# Mutations at the interface of a helical minibinder and the copper chaperone PCu(A)C

Target, copper chaperone PCu(A)C from Rhodobacterales: MTLLKCLMTASALALAAGAALADSEIAVKDAYARVSSAAARSGAIFMVIENHGTTDDRLVAAASDVSARTELHTHILGADGVMQMVAVKEGFPVPAHGTHILQRGADHVMLMGLTAPLVDGESVKLTLSFESGKTVELDVPVDSARTVAAPMDGQPMDGAMHSSH

Starting minibinder, 72 residues: QNEEEIEEIIEEIIENLEQEIRALRKIQRQLVRLKKAAKNNGGIRKEVQSIQEDVASTIWLLKEMIEMLEEL

The two are predicted to dock like this:
Amino acid sequence: MTLLKCLMTASALALAAGAALADSEIAVKDAYARVSSAAARSGAIFMVIENHGTTDDRLVAAASDVSARTELHTHILGADGVMQMVAVKEGFPVPAHGTHILQRGADHVMLMGLTAPLVDGESVKLTLSFESGKTVELDVPVDSARTVAAPMDGQPMDGAMHSSH
Amino acid sequence: QNEEEIEEIIEEIIENLEQEIRALRKIQRQLVRLKKAAKNNGGIRKEVQSIQEDVASTIWLLKEMIEMLEEL
Repeated sequence: MTLLKCLMTASALALAAGAALADSEIAVKDAYARVSSAAARSGAIFMVIENHGTTDDRLVAAASDVSARTELHTHILGADGVMQMVAVKEGFPVPAHGTHILQRGADHVMLMGLTAPLVDGESVKLTLSFESGKTVELDVPVDSARTVAAPMDGQPMDGAMHSSH
Repeated sequence: QNEEEIEEIIEEIIENLEQEIRALRKIQRQLVRLKKAAKNNGGIRKEVQSIQEDVASTIWLLKEMIEMLEEL
């Protein structure tokens, strides 16, 4: 019975150590910013958010010193094929050992009321705030031609343009 | 008086913005048709989706402009 009590004692220590290690661990990859138009006072930021930790987290806010408002948005494709943009007040979940992708045509960070135009080759400072209380600061390059993923409907990407007019 | 003239100009701007939104919604429907017609051309579909994103964002921004004008 002494060995069983030692095992229970070791299990209690392991549980205490496990509780101290229960956390999120956020990494952000492949961030870039895009301009909506040459005259736009708005832009969008895309990225890959990874959580290498053992606890779920959630992106709940974003801010930049170059925009008056910074919001979390998504595009919604309606049944009629029409795309709409809407705010995502609840933020974006990043599960333990999981990933959340902000990409063209879907979830993104929206910059509004820009103090100056976003210029390709320059960077934007962005602060991400998570439900856990963690923050991530980024220097996000402006690259309006870049995509994280091609628009895919299962079709091959042949680049031939057919129009002759 | 000056305040009445300002209100009339604001209303004219809002009406013009609403007309632009209606025109963009027509373009949205045309973009859906174009995407369907190009079902076997991934290059065209990629370009159309980029335009769909920009049109959706533009409509959202025009609606924000209308809200700002209504608060003046």

The site lay mainly on the target's β-strands, where Met83, Met85, His73 and His75 were flanked by Arg69 and the loop residue Arg104. Binder helix 2 ran along this surface, while helix 1 met target residues Gly81 to Met83. All structures and effects described here were predicted, and none came from binding measurements.

Each round was compared with the parent sequence, the best design up to that point. Mutations were carried forward only where stated.

## Helix 2 between Arg104 and Met85

Round 1 combined A56L and S57A and was predicted to weaken binding. In the parent sequence, binder Ala56 rested against target Met83 and Gln84, and binder Ser57 against target Met85. The variant could not be placed reliably on the target. Leucine may have crowded the strand, although the two mutations were not separated.

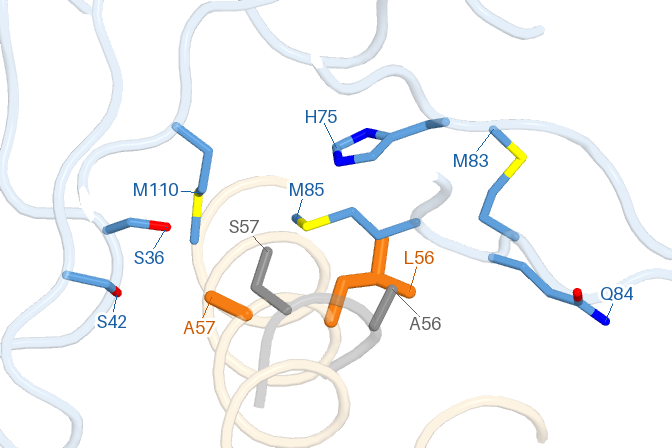
A56L and S57A near target Met83, Gln84 and Met85, with old side chains in gray, new ones in orange and target residues in blue. Here and below, any dashes link polar atoms that lie close in one sampled model; the text goes by what most predictions agree on, which may be fewer bonds.

In round 2, S50E with E53M left predicted binding essentially unchanged. Binder Met53 kept the glutamate's contacts with target His75, Met83, Arg104 and Gly105, but gave up its salt bridge to Arg104 and its hydrogen bond to the Gly105 backbone. Binder Glu50 formed a salt bridge to Arg104 in place of the serine's hydrogen bond, perhaps compensating. Binder Asp54 lost its pairing with target Arg34.

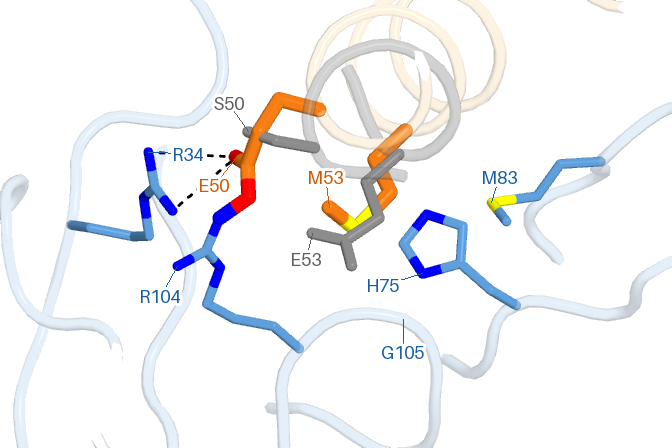
E53M and S50E with target Arg34, His75, Met83 and Arg104.

S50D and D54K, in round 3, were predicted to weaken binding, and no dependable pose emerged. Binder Ser50 had hydrogen-bonded to target Arg104, and binder Asp54 had paired with target Arg34. A lysine facing these arginines was a plausible source of repulsion.

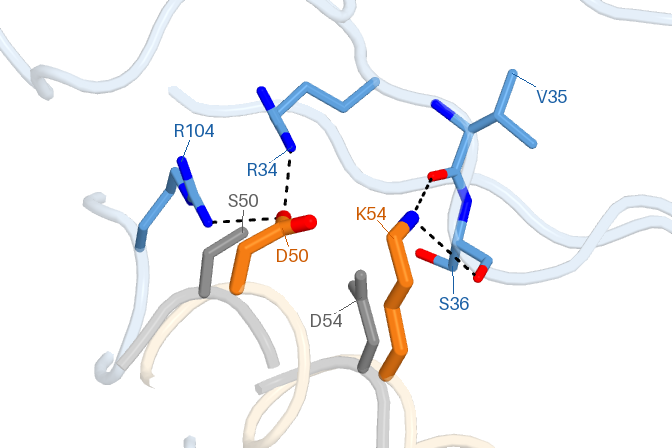
D54K and S50D beside target Arg34 and Arg104.

Round 4 paired S50E with A56E, and predicted binding weakened. The binder's position became uncertain. Because S50E had been tolerated in round 2, suspicion fell on binder Glu56, which put a longer, charged side chain where a methyl group had met target Met83 and Gln84.

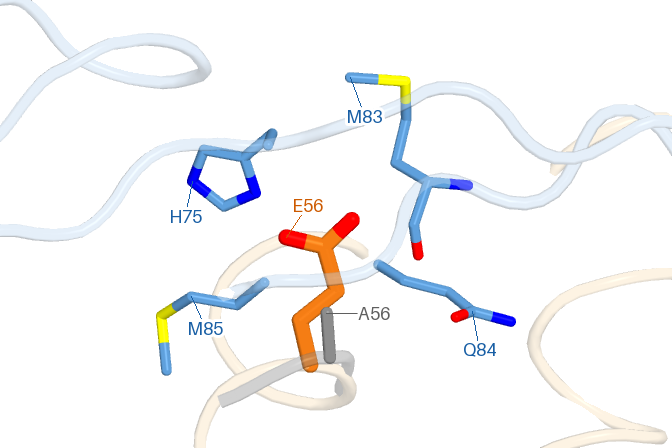
A56E near target Met83 and Gln84.

For E53D with A56S in round 5, the prediction was weaker binding, again without a trustworthy pose. The shorter aspartate may not have reproduced the contacts of binder Glu53 with target Arg104 and Gly105, while serine added a polar group beside target Met83. Either could have been responsible.

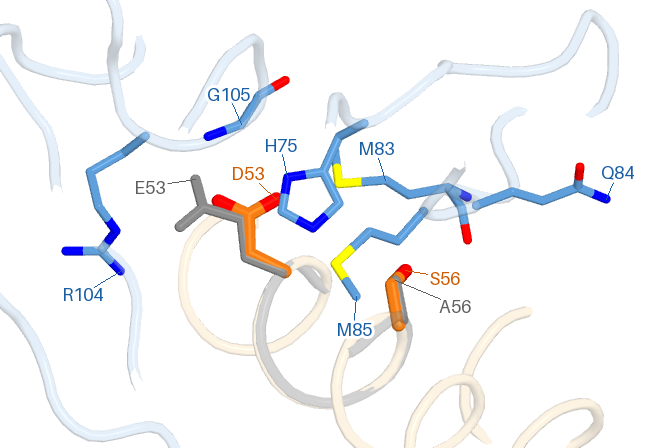
E53D and A56S, laid onto the earlier design's pose, with target His75, Met83, Gln84 and Arg104.

Round 6 introduced E53I alone, which was predicted to strengthen binding greatly. Binder Ile53 lay against the same four target residues as the glutamate, and its backbone now hydrogen-bonded to target His75. The pose shifted: binder Ser57 also bonded to His75, binder Ser50 added a backbone hydrogen bond to target Arg104, and binder Asp54 switched from target Arg34 to Arg104. The compact, branched side chain apparently seated the helix better while a neighbour took over the salt bridge. E53I entered the parent sequence.

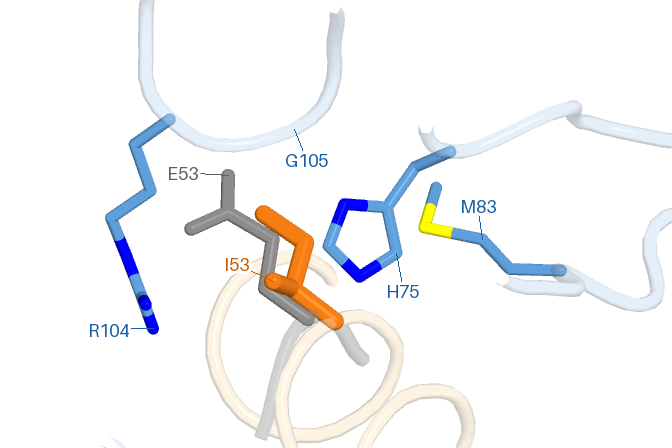
E53I among target His75, Met83, Arg104 and Gly105.

## Helix 1 and the span of helix 2

Q28L with S50W, in round 7, was predicted to weaken binding severely, and the complex could not be modelled with confidence. Leucine could not replace the hydrogen bond from binder Gln28 to the target Met83 backbone. Tryptophan removed the hydroxyl of binder Ser50 that had engaged target Arg104, and may have been too bulky there.

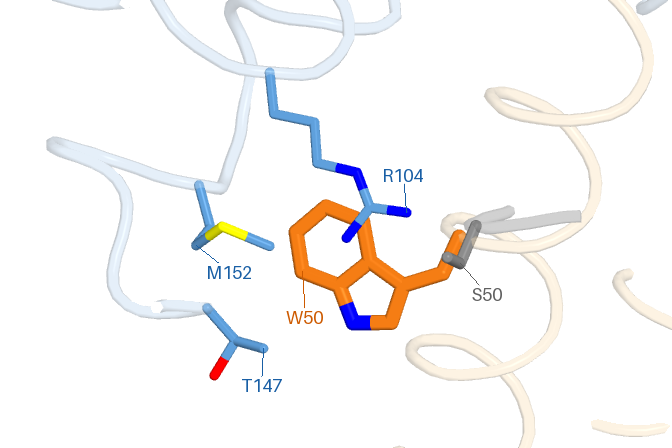
S50W near target Arg104, Thr147 and Met152.

Predicted binding also weakened with Q52I and W60Y in round 8. Binder Ile52 touched target Met83 but lacked the glutamine's hydrogen bond to the target Gly81 backbone. Binder Tyr60 gained hydrogen bonds to target Glu71 and His73 and reached Val86, but lost the tryptophan's contact with Met112. Binder Val32 left target Val82, and binder Ile53 left Met83. These losses seemed to outweigh the gains, which included a restored salt bridge from binder Asp54 to target Arg34.

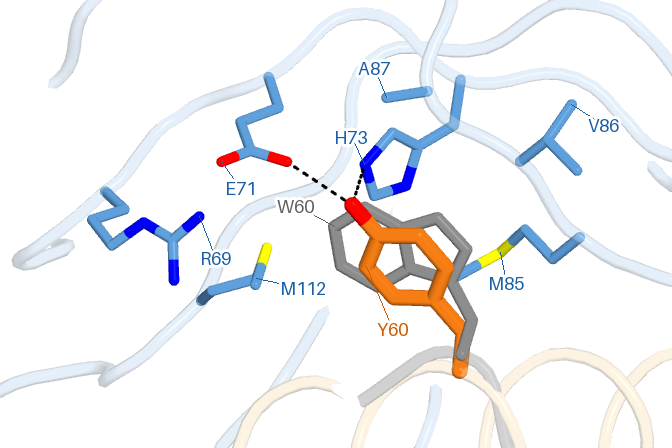
W60Y with target Glu71, His73, Met85, Val86 and Met112.

Round 9 brought together Q28Y and S57Q, which were predicted to weaken binding. Binder Tyr28 leaned on target Val82 and Met83 without the backbone hydrogen bond, and binder Gln57 stayed by target Met85 but no longer bonded to His75. In the shifted pose, binder Val32 and Gln52 lost their hold on the target's Gly81–Val82 segment. A new salt bridge from binder Arg25 to target Asp80 evidently did not compensate.

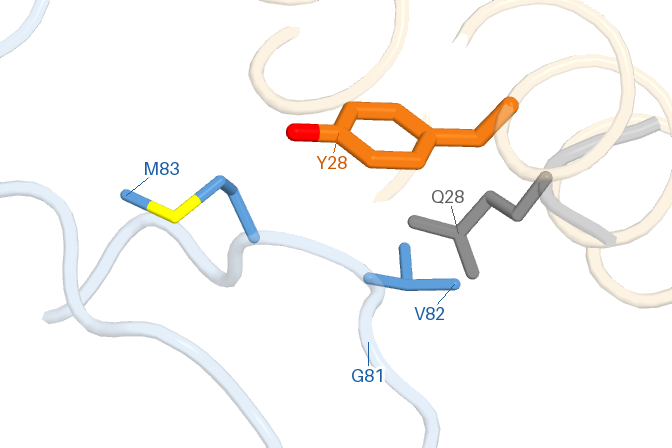
Q28Y beside target Gly81, Val82 and Met83.

E64L, in round 10, made little difference to predicted binding. Binder Glu64 had formed a salt bridge with target Arg69, and leucine lay against that arginine instead. A nonpolar contact thus appeared to serve about as well as the charge pair.

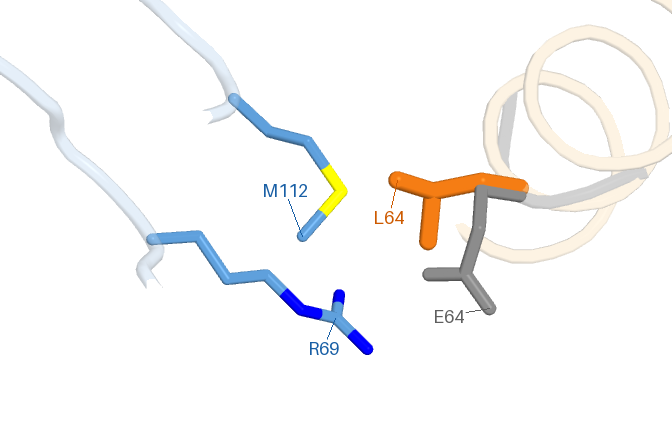
E64L near target Arg69 and Met112.

Round 11 tested Q28L by itself, and it was predicted to weaken binding. Binder Leu28 still touched target Val82, but the hydrogen bond to the Met83 backbone was gone, suggesting that the glutamine amide helped anchor helix 1. The loss was smaller than in round 7, implying that S50W had added to that one.

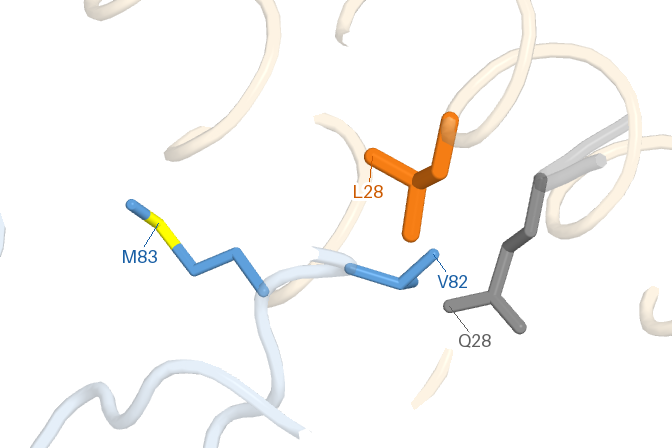
Q28L against target Val82 and Met83.

With V32A and E64D in round 12, predicted binding held about level. Binder Ala32 kept the valine's contact with target Gly81 but not Val82, and binder Asp64 preserved the salt bridge to target Arg69. Both positions seemed to tolerate a shorter side chain.

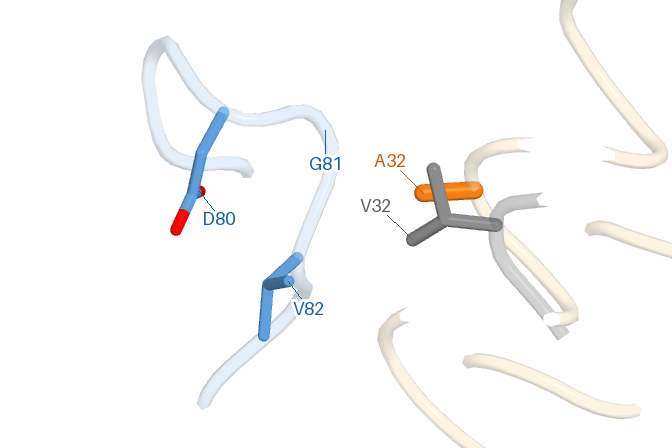
V32A beside target Asp80, Gly81 and Val82.

In round 13, I53L was predicted to weaken binding sharply. Binder Leu53 touched the same target residues as its isomer, yet target His75 lost its hydrogen bonds to both the position 53 backbone and binder Ser57. Hydrophobicity alone therefore seemed insufficient. Isoleucine branches closer to the backbone, and this shape probably let the helix sit correctly against the histidine.

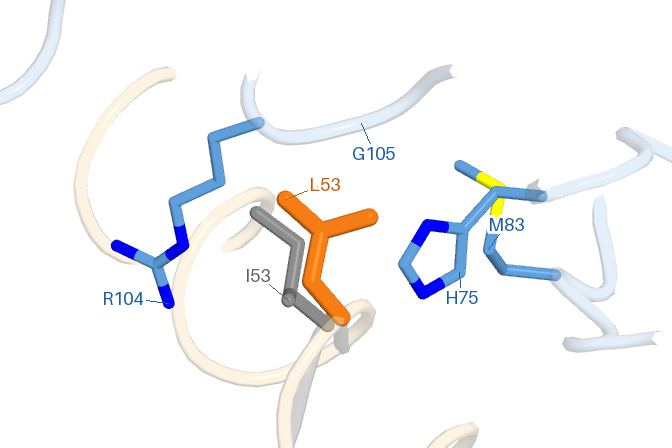
I53L among target His75, Met83, Arg104 and Gly105.

## From the Arg69 end to the middle of helix 2

Round 14 combined W60Y with E64F and was predicted to strengthen binding. Binder Tyr60 again hydrogen-bonded to target Glu71 and His73 and touched Met85 and Val86, but this time it retained Met112. Binder Phe64 traded the glutamate's salt bridge for contact with target Arg69 and Met112. The pose shifted, with binder Glu67 taking up the Arg69 salt bridge and binder Gln52 meeting target Met83. Given round 8, tyrosine's value probably depended on its accompanying residues. Both mutations joined the parent sequence.

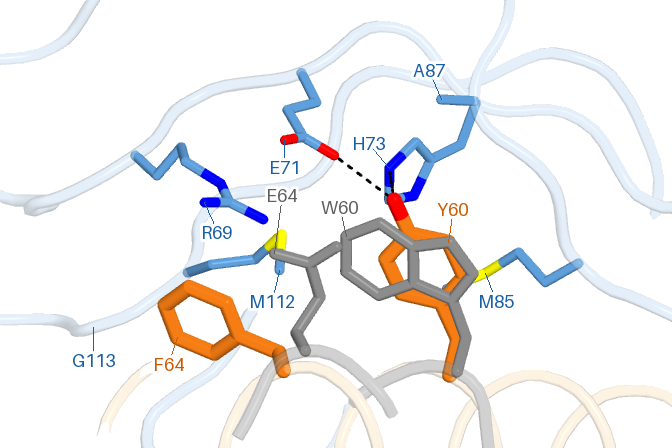
W60Y and E64F with target Arg69, Glu71, His73 and Met112.

A56Y, in round 15, was predicted to weaken binding drastically and yielded no credible pose. The space between binder Ala56 and target Met83 and Gln84 was probably too tight for a ring. Every variant altered here had lost its pose, although only this one isolated the position, and bulk would hardly explain the serine variant.

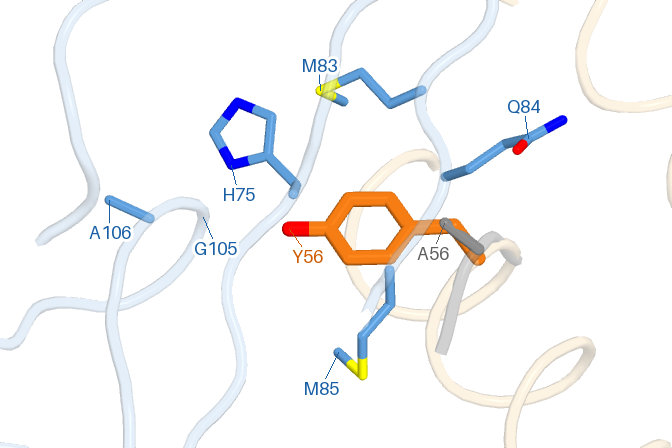
A56Y near target His75, Met83 and Gln84.

The prediction for D54P in round 16 was weaker binding. Binder Pro54 only grazed target Arg104, with which the aspartate had formed a salt bridge, and binder Ser50 lost a hydrogen bond to the same arginine. Proline, which lacks a backbone NH, may also have distorted the helix.

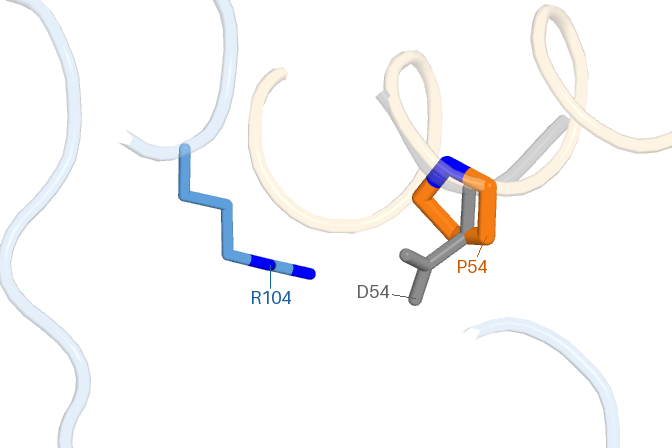
D54P beside target Arg104.

Y60W and F64Q, in round 17, were predicted to weaken binding. Binder Trp60 lacked the tyrosine's hydrogen bonds to target Glu71 and His73 and its contact with Val86. Binder Gln64 hydrogen-bonded to target Arg69 but no longer covered Met112. The links from binder Met65 to target Ala40 and from binder Glu67 to Arg69 also disappeared. This supported the value of the Tyr60–Phe64 pair without apportioning it.

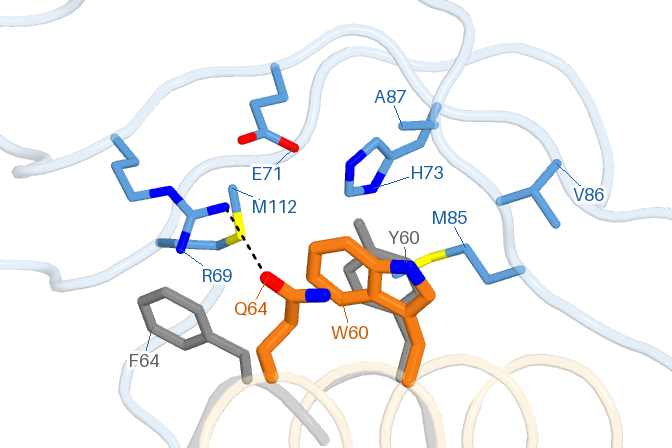
Y60W and F64Q with target Arg69, Glu71, His73 and Met112.

## The target's C-terminal loop, His75 and the periphery

Round 18 introduced Q49H and S57T, and together they were predicted to strengthen binding. Binder Gln49 had made no persistent contact, whereas histidine hydrogen-bonded to the backbone of target Ala150 and lay against Met152. Binder Thr57 kept the serine's hydrogen bond to target His75 and its contact with Met85. The new loop contacts offered the more visible explanation, but threonine's extra methyl group may also have helped. Both mutations were carried forward.

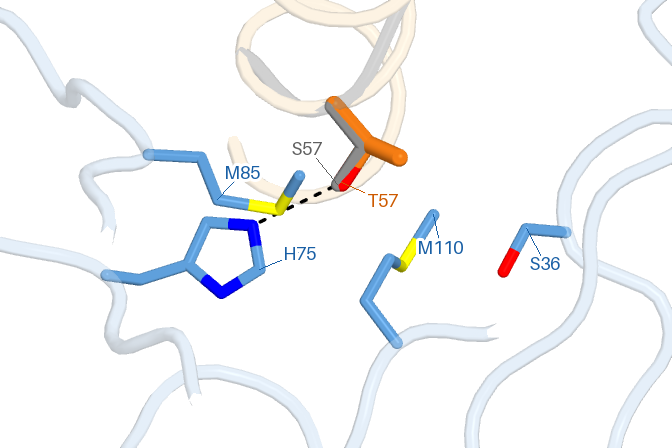
S57T near target Ser36, His75, Met85 and Met110.

R25E and E71A, in round 19, had no appreciable effect on predicted binding. Neither binder position engaged the target consistently before or after mutation, which probably explained the tolerance of these charge changes.

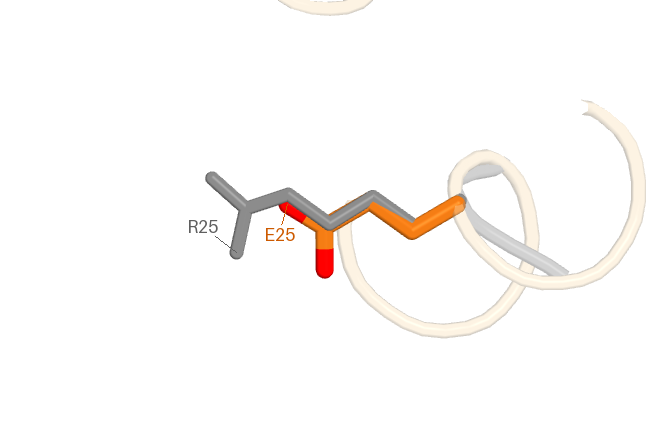
R25E, with no target residue close enough to be drawn.

## The assembled interface

The best design came from round 18 and carried Q49H, E53I, S57T, W60Y and E64F. Its interface was modelled with confidence, and it was predicted to bind far more strongly than the starting minibinder.

Final sequence: QNEEEIEEIIEEIIENLEQEIRALRKIQRQLVRLKKAAKNNGGIRKEVHSIQIDVATTIYLLKFMIEMLEEL

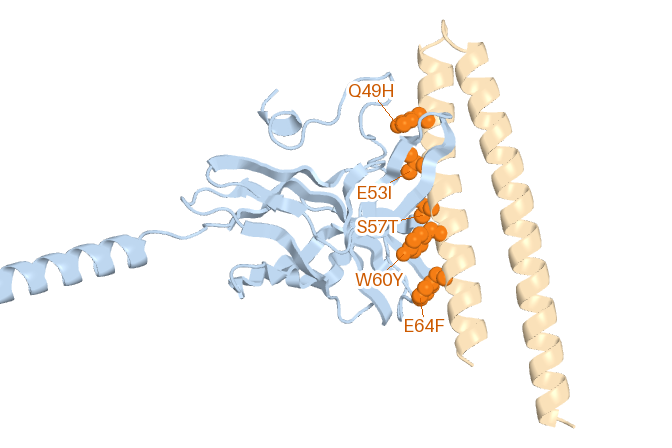
The whole final complex, with the target in pale blue, the binder in pale orange and side chains that differ from the start as orange spheres.

The predictions favored a helix seated closely against target His75 and Met83. This called for isoleucine at binder position 53, alanine at 56, and a small hydroxyl-bearing residue at 57 to hydrogen-bond to His75. Binder Ser50 and Asp54 supplied polar partners for target Arg104.

At one end, the predictions favored binder Tyr60 together with Phe64, offering hydrogen bonds to target Glu71 and His73 and aromatic contact with Met112, while binder Glu67 paired with target Arg69. At the other, binder His49, gained alongside Thr57, reached target Ala150 and Met152. Glutamines at binder positions 28 and 52 engaged the target backbone at Met83 and Gly81.

The clearest changes to avoid were leucine at binder position 53, a bulky residue at 56, proline at 54 and loss of the amide at 28. Binder positions 25, 32 and 71 appeared more permissive.